# A nanobody against an ImmA/IrrE metallo-endopeptidase, one side chain at a time

The target is an ImmA/IrrE family metallo-endopeptidase from Actinomycetes, or possibly one domain of it. Its site consists of several helical stretches and a short loop, which present a mix of aromatic, aliphatic and charged side chains.

Target sequence: MAAKIVDGVIFICASLTQAARRSALGHELEHIDRGSEHDIPDSWFRRKEEQAVDIIAARKLIELDDLVEALTWTRGLPDRECAWELWTDVHTLTVRIAHLTPDERRYLSNELERRQL

The binder is a nanobody (VHH), starting from this sequence: EVQLVESGGRLVRTGGSLRLSCAASGSISSISKVGWFRQAPGKEREVVALILFSLDFPWHADFVKGRFTISRDNAKNTVYLQMNSLKPEDTAVYYCAAEDSVDGRKYWGQGTQVTVSS

Folding the sequences together gives this model.
């Protein structure tokens, strides 16, 4: 349970991210205004936390220069062979690429272009 | 040179538990990550779990999350895989592998067989 109201006090799960805590608080405040007690499903917050953890993990598991080298080997294809070269799975590789920063994207694009890919 | 020796693989029933061990020796000072991989007959070898030494960061593939836990014993240079709620689909040869950040080499153990019966 991500948040609940007991005797007029809002309890919010301490393990939630700051953004998730803000969302849970707003949801519970709306229920107080309507005079009812409702909880945001743990499954919603669990999914959001899992997404955030996946991004952090992908960034830790795949260094940028290693990503450049693996993509060079696969001629720019982020496929299963690319993931194997990085000792990861396709999901983690996909998350890493989807969450490249603008600086990282420029660097990766420049390196692949320099290698004529 | 790095040597990895896996142990603990055996036959277990569905729903059972098993703990694998990977003992590392040799020139291990620059090993940056260690992991467990598995290969079932007719399938490609796949990553199961990793631990990044510099960050003390464990990671688990989605298909084992909640069931398997990687850990290490720094004093014994040993990495473990605790396997719970085993399924027939977990039947495979399990390999320990290590990556050296200085020479870029990847080292593999001999593998240990895990068989999960119905």
């Amino acid at each position: 349970m991500a948040a609940k109201i007991v005797d007029g006090v809002i309890f919010i799960c301490a393990s939630l991210t700051q953004a998730a805590r803000r969302s849970a608080l707003g949801h519970e405040l709306e229920h107080i205004d309507r005079g009812s007690e409702h909880d945001i499903p743990d499954s919603w917050f669990r999914r959001k936390e899992e997404q955030a953890v996946d991004i952090i993990a992908a960034r830790k598991l795949i260094e940028l220069d290693d990503l450049v080298e693996a993509l060079t080997w696969t001629r720019g294809l982020p496929d299963r062979e690319c993931a194997w070269e990085l000792w990861t799975d396709v999901h983690t590789l996909t998350v890493r690429i989807a969450h490249l920063t603008p600086d990282e994207r420029r660097y990766l694009s420049n390196e692949l272009e320099r290698r004529q890919l | 040179e790095v040597q990895l020796v896996e142990s603990g693989g055996r036959l277990v029933r569905t729903g059972g538990s098993l703990r694998l061990s990977c003992a590392a020796s040799g020139s291990i000072s620059s090993i940056s990550k260690v992991g467990w991989f598995r290969q079932a007959p007719g399938k490609e070898r796949e990553v199961v779990a990793l631990i990044l030494f510099s960050l003390d960061f464990p990671w688990h593939a989605d298909f084992v999350k909640g069931r398997f836990t990687i850990s290490r014993d720094n004093a014994k240079n040993t990495v473990y895989l605790q396997m719970n709620s085993l399924k027939p689909e977990d039947t495979a040869v399990y390999y320990c592998a290590a990556e050296d950040s200085v020479d870029g080499r990847k080292y593999w153990g001999q593998g240990t067989q895990v068989t999960v019966s119905s």

Every structure and outcome here comes from a prediction model and its scoring, with nothing measured in the lab. Each variant makes one substitution in the parent sequence, meaning the best design so far, and is compared with it. Residues are numbered sequentially along each chain, without an antibody numbering scheme.

## The CDRs over the target's loop and helix

The first variant is K33N, in the binder's CDR1, where the lysine rests against target W87. It is predicted to bind far worse, and the model cannot place it with confidence. Lysine's long hydrocarbon stem can lie along an aromatic ring, and the shorter, polar asparagine probably cannot do the same job.

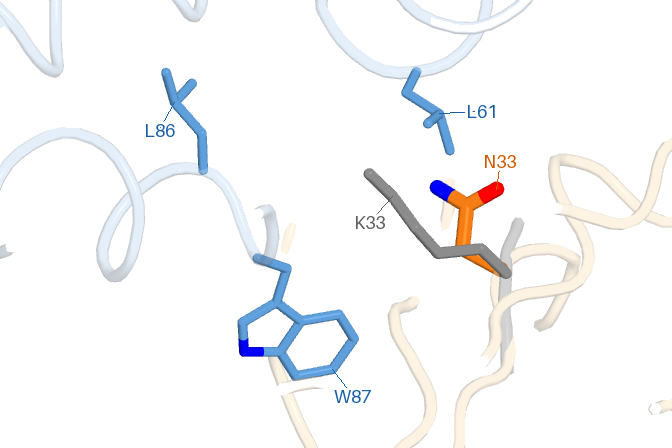
K33N laid onto the parent's pose near target L61, L86 and W87, with the old side chain in gray, the new one in orange and target residues in blue. Throughout, dashed lines are the polar contacts of just the one model drawn; the text counts only contacts that most of the models share.

In CDR2, F57V replaces a phenylalanine that lies against A57 and K60 on a target helix. The predicted effect is strongly negative. No reliable complex emerges, perhaps because a small, branched valine cannot span the surface that the ring covers.

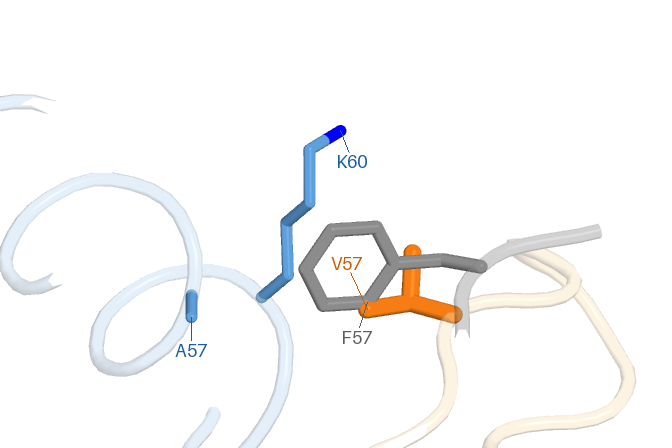
F57V beside target A57 and K60.

E99K reverses the charge of a CDR3 residue that touches target W87. This variant outperforms the start in silico and becomes the parent sequence. The lysine keeps the W87 contact and adds a salt bridge to target D66. The likely benefit is a positive charge near an aspartate that glutamate would tend to repel.

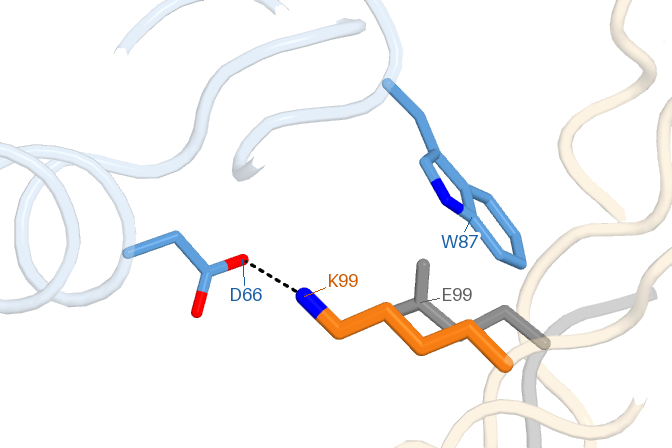
E99K with target D66 and W87.

K33N comes up again in this background, where binder K33 both touches target W87 and donates a hydrogen bond to the backbone of target L61. The variant is far inferior by the score, with no dependable placement. Asparagine can form hydrogen bonds too, but it seems to lack the reach needed here.

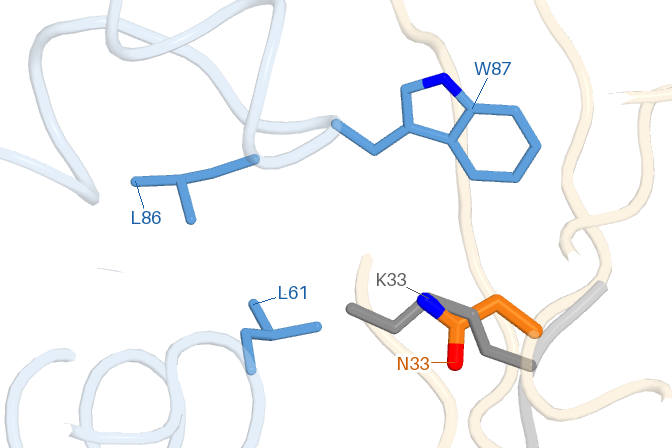
K33N in the updated parent, near target L61, L86 and W87.

L50Y puts an aromatic ring in place of a CDR2 leucine that contacts target W87. The substitution is predicted to weaken binding greatly. The model settles on no convincing arrangement, which may mean that tyrosine is too bulky or too polar for the space beside the tryptophan.

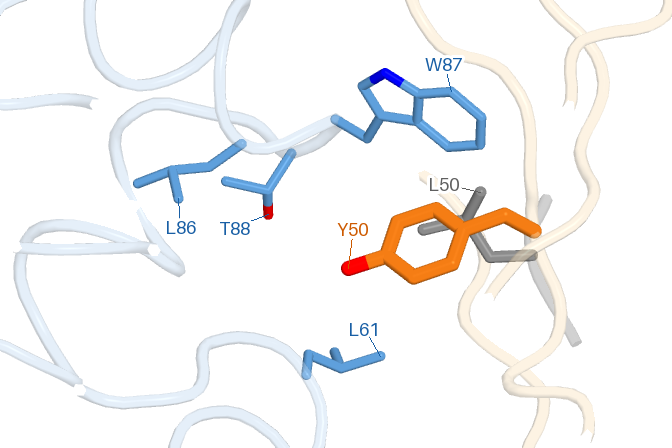
L50Y among target L61, L86, W87 and T88.

In CDR3, K106L changes a lysine that lies against target W87 and engages target E85 through both a salt bridge and a backbone hydrogen bond. It underperforms by a wide margin in silico, and its docking is uncertain. Leucine offers hydrocarbon surface but can make neither polar interaction, a plausible cause of the drop.

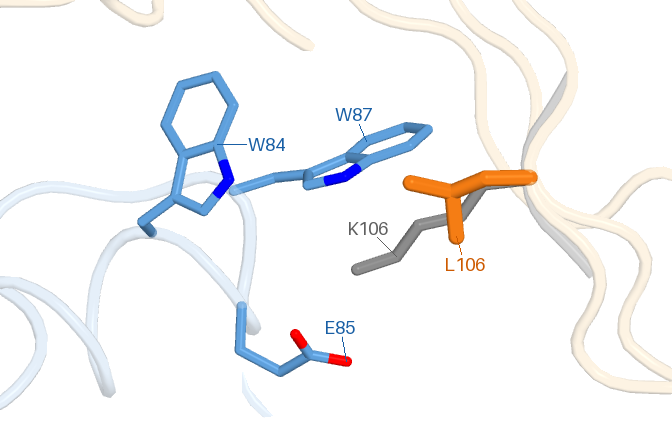
K106L next to target W84, E85 and W87.

L52G removes a CDR2 side chain that sits against target K60 and L61. Predicted binding is much worse, with no trustworthy pose to inspect. Glycine presumably leaves that patch of helix uncovered, and it may also loosen the binder's loop.

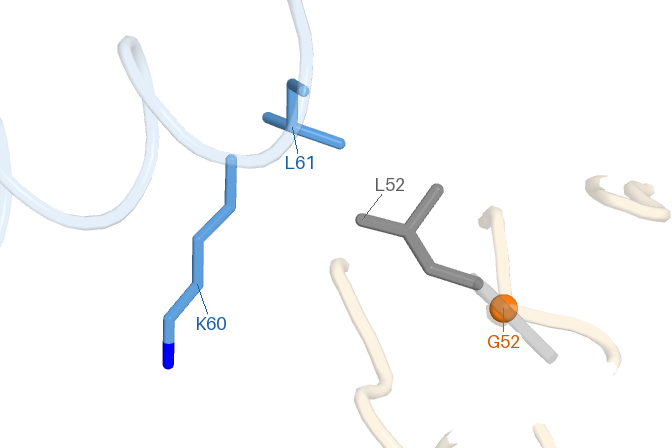
L52G laid onto the parent's pose, with target K60 and L61.

## Around target W87

A98E introduces an acid at a CDR3 alanine that only grazes target W87. The predicted effect is negative. Glutamate is just as marginal a partner for the ring, so direct contacts do not explain the result.

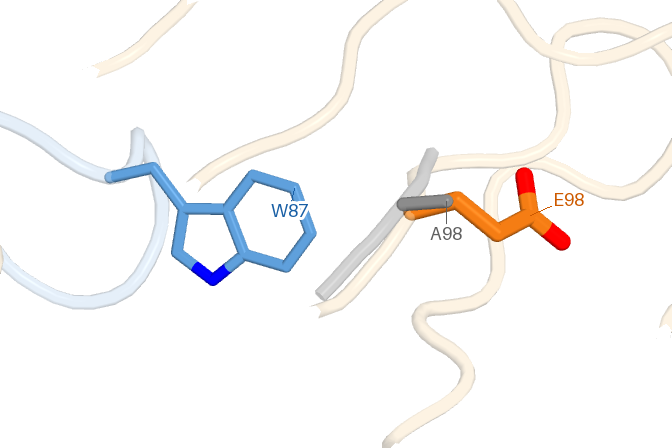
A98E near target W87.

K106Y offers an aromatic replacement for the binder lysine that pairs with target E85 and leans on W87. This variant is predicted to bind far worse, and its position on the target is unresolved. Leucine and tyrosine both give up the positive charge, which suggests that the pairing with E85 matters and that packing surface cannot replace it.

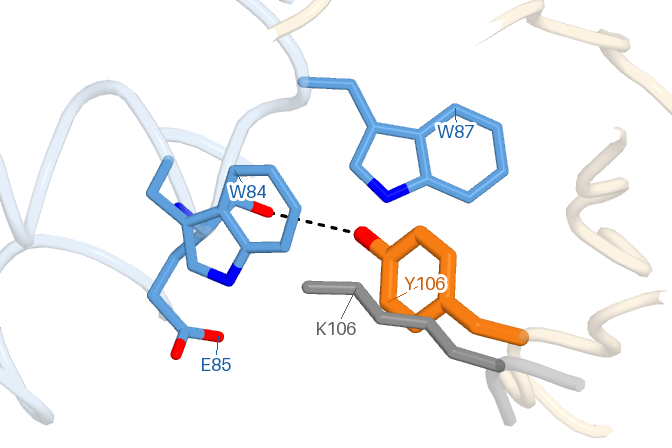
K106Y next to target W84, E85 and W87.

L50I swaps the CDR2 leucine beside target W87 for its isomer. The variant is superior by the score, so I50 joins K99 in the parent sequence. Isoleucine touches target L61 as well as W87. Moving the branch closer to the backbone may improve the fit without adding the bulk of a tyrosine.

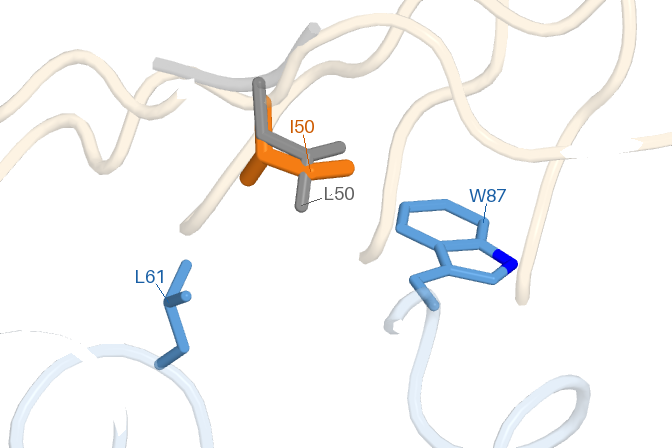
L50I with target L61 and W87.

K99G strips away the CDR3 side chain that bridges to target D66 and contacts W87. It is predicted to weaken binding, and K99 stays. Glycine loses the bridge and scarcely reaches W87. A salt bridge appears elsewhere, between binder K65 and target D54, but apparently does not make up the difference.

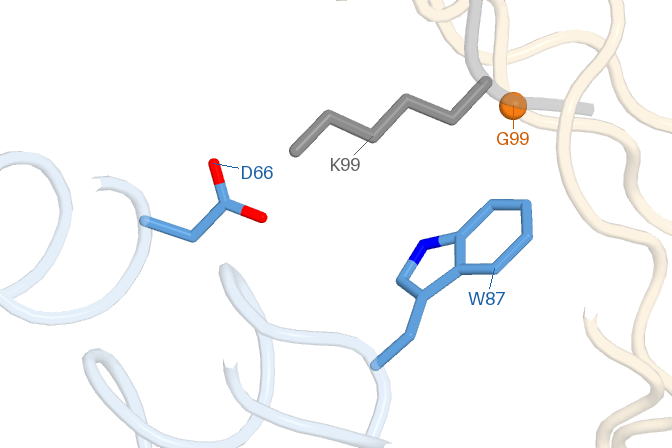
K99G with target D66 and W87.

## CDR2 and the base of CDR3

P58T alters a CDR2 proline that has no consistent contact with the target. The predicted effect is positive, and T58 is carried forward. Threonine makes no lasting contact either, but neighboring F57 now reaches target L61, and binder K33 regains its hydrogen bond to the L61 backbone, which the preceding parent lacks. Releasing proline's backbone constraint may let nearby residues settle more favorably.

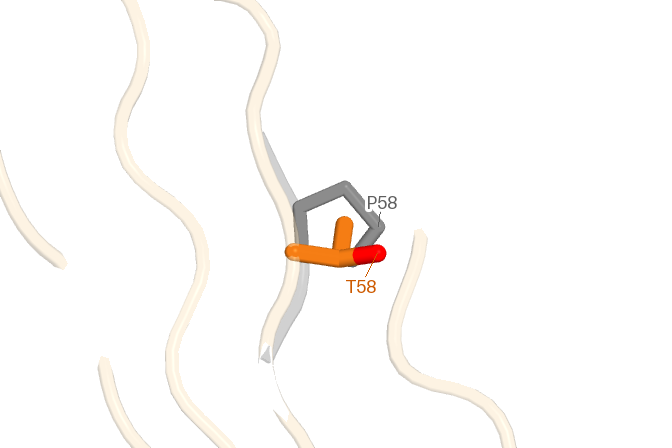
P58T, with no target residue close enough to be drawn.

F57L trades the binder ring that now covers target A57, K60 and L61 for an aliphatic side chain. By the score, it is far inferior. Leucine still meets K60 and L61 but loses target A57. Hydrophobicity alone appears insufficient here, and the ring's length and flat face probably count.

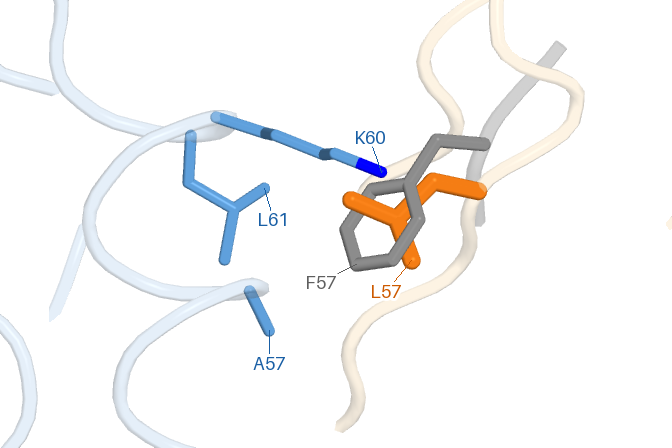
F57L against target A57, K60 and L61.

I50L restores the original leucine where the binder's isoleucine touches target L61 and W87. The variant underperforms in silico, so I50 is kept. Leucine reaches the same residues in this background, and the contacts alone do not explain the gap. Still, comparisons in both directions favor isoleucine, perhaps for a subtle difference in shape.

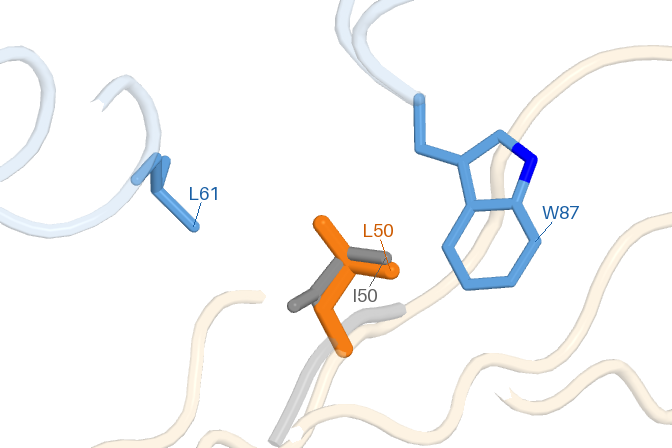
I50L with target L61 and W87.

At the base of CDR3, A97Y enlarges an alanine that sits against target W87. It is predicted to bind worse. Tyrosine touches W87 itself, but binder K99, K106 and W108 all lose their contact with that ring. Meanwhile, binder V47 picks up target W84 and W87, and binder K33 gains a hydrogen bond to the backbone of target L86. The larger residue seems to rearrange the pocket around W87, at a cost the new contacts do not repay.

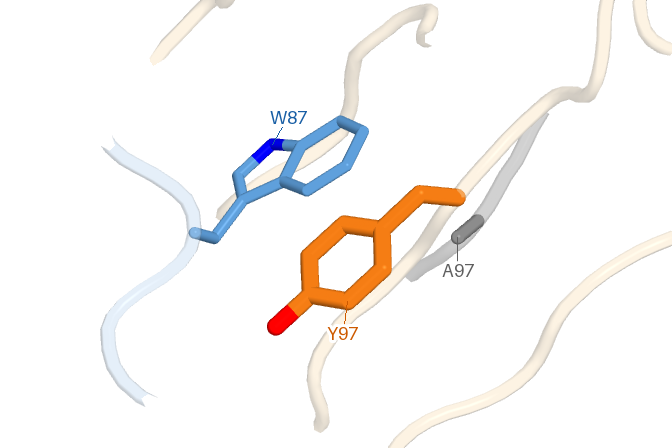
A97Y beside target W87.

W59Y changes a CDR2 tryptophan that rests on target L61 and D89. The result is inferior by the score. Tyrosine keeps L61 and forms a hydrogen bond with D89, while binder V47 shifts from target T88 to W87. The broad tryptophan surface may be worth more than a hydrogen bond that has to compete with water.

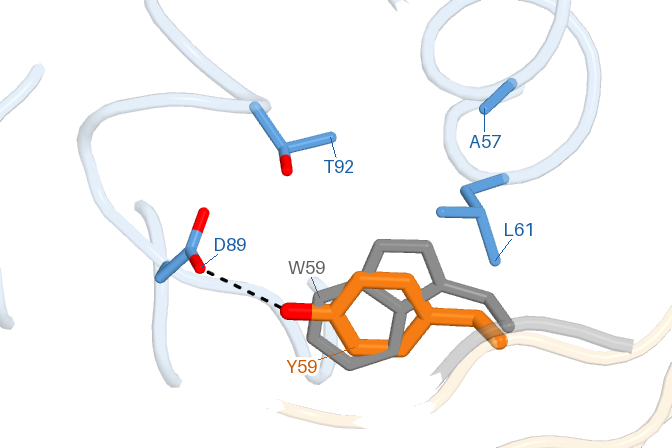
W59Y among target A57, L61, D89 and T92.

## Along the helix at target K60 and L61

F57N puts a small amide in place of the binder ring spanning target A57, K60 and L61. The predicted effect is sharply negative, and the model finds no convincing way to dock the variant. A short polar side chain is probably a poor match for the hydrocarbon surface of these residues.

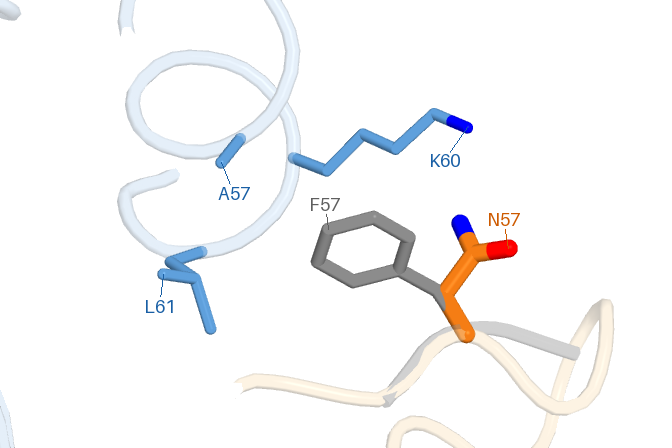
F57N laid onto the parent's pose, with target A57, K60 and L61.

F57Y adds a hydroxyl to that same ring over target A57, K60 and L61. Predicted binding is essentially unchanged, and the parent sequence keeps phenylalanine. Tyrosine holds on to target A57 and K60, though not L61. Set beside valine, leucine and asparagine, it suggests that the aromatic ring is the important feature.

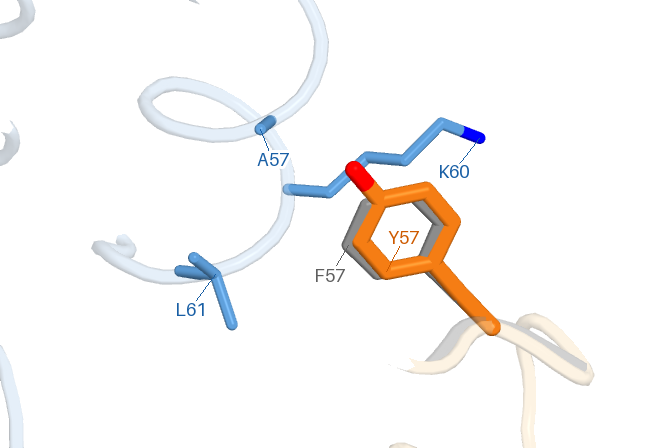
F57Y against target A57, K60 and L61.

L52W places a large aromatic at the CDR2 leucine that contacts target K60 and L61. The variant underperforms heavily in silico and cannot be positioned reliably. Tryptophan may crowd the helix. Together with the glycine result, this points to a space suited to a medium-sized side chain.

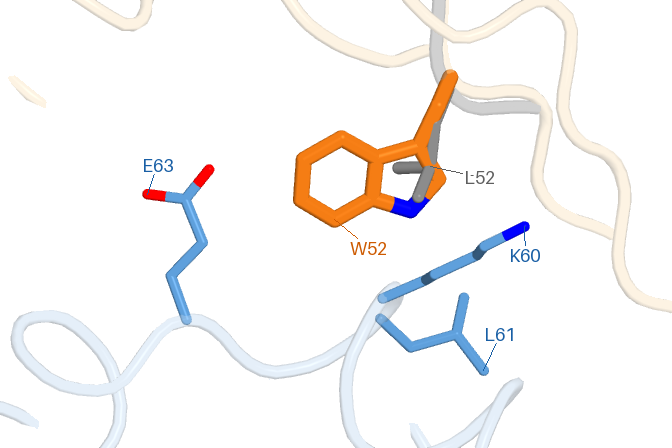
L52W laid onto the parent's pose, with target K60, L61 and E63.

## The whole interface

The best design of the series carries L50I/P58T/E99K. It is far superior to the start by the score, and its interface is predicted with moderate confidence.

Final sequence: EVQLVESGGRLVRTGGSLRLSCAASGSISSISKVGWFRQAPGKEREVVAIILFSLDFTWHADFVKGRFTISRDNAKNTVYLQMNSLKPEDTAVYYCAAKDSVDGRKYWGQGTQVTVSS

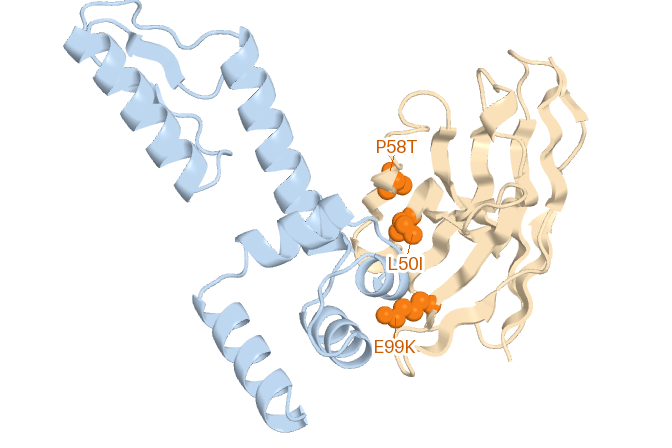
The final complex, with the target in pale blue, the binder in pale orange and the side chains that differ from the start as orange spheres.

The predictions favor a binder that surrounds target W87, here with K33, F37, I50, A97, K99, K106 and W108. Isoleucine is preferred at 50 and a small residue at 97. Lysines suit 33, 99 and 106, probably because their stems line the ring while their tips reach the target's L61 backbone, D66 and E85, respectively. In the framework, F37, R45 and W108 meet target W84, E44 pairs with target R80 and V47 touches target T88, although no variant tests these positions.

Against the target helix bearing A57, K60 and L61, the predictions favor a hydrophobic CDR2 face: a medium-sized leucine at 52, phenylalanine or tyrosine at 57 and tryptophan at 59, with threonine preferred to proline at 58. They argue against shortening or neutralizing the interface lysines, putting an acid at 98 or 99, removing the side chain at 52 or the ring at 57, and introducing large aromatics at 50, 52 or 97.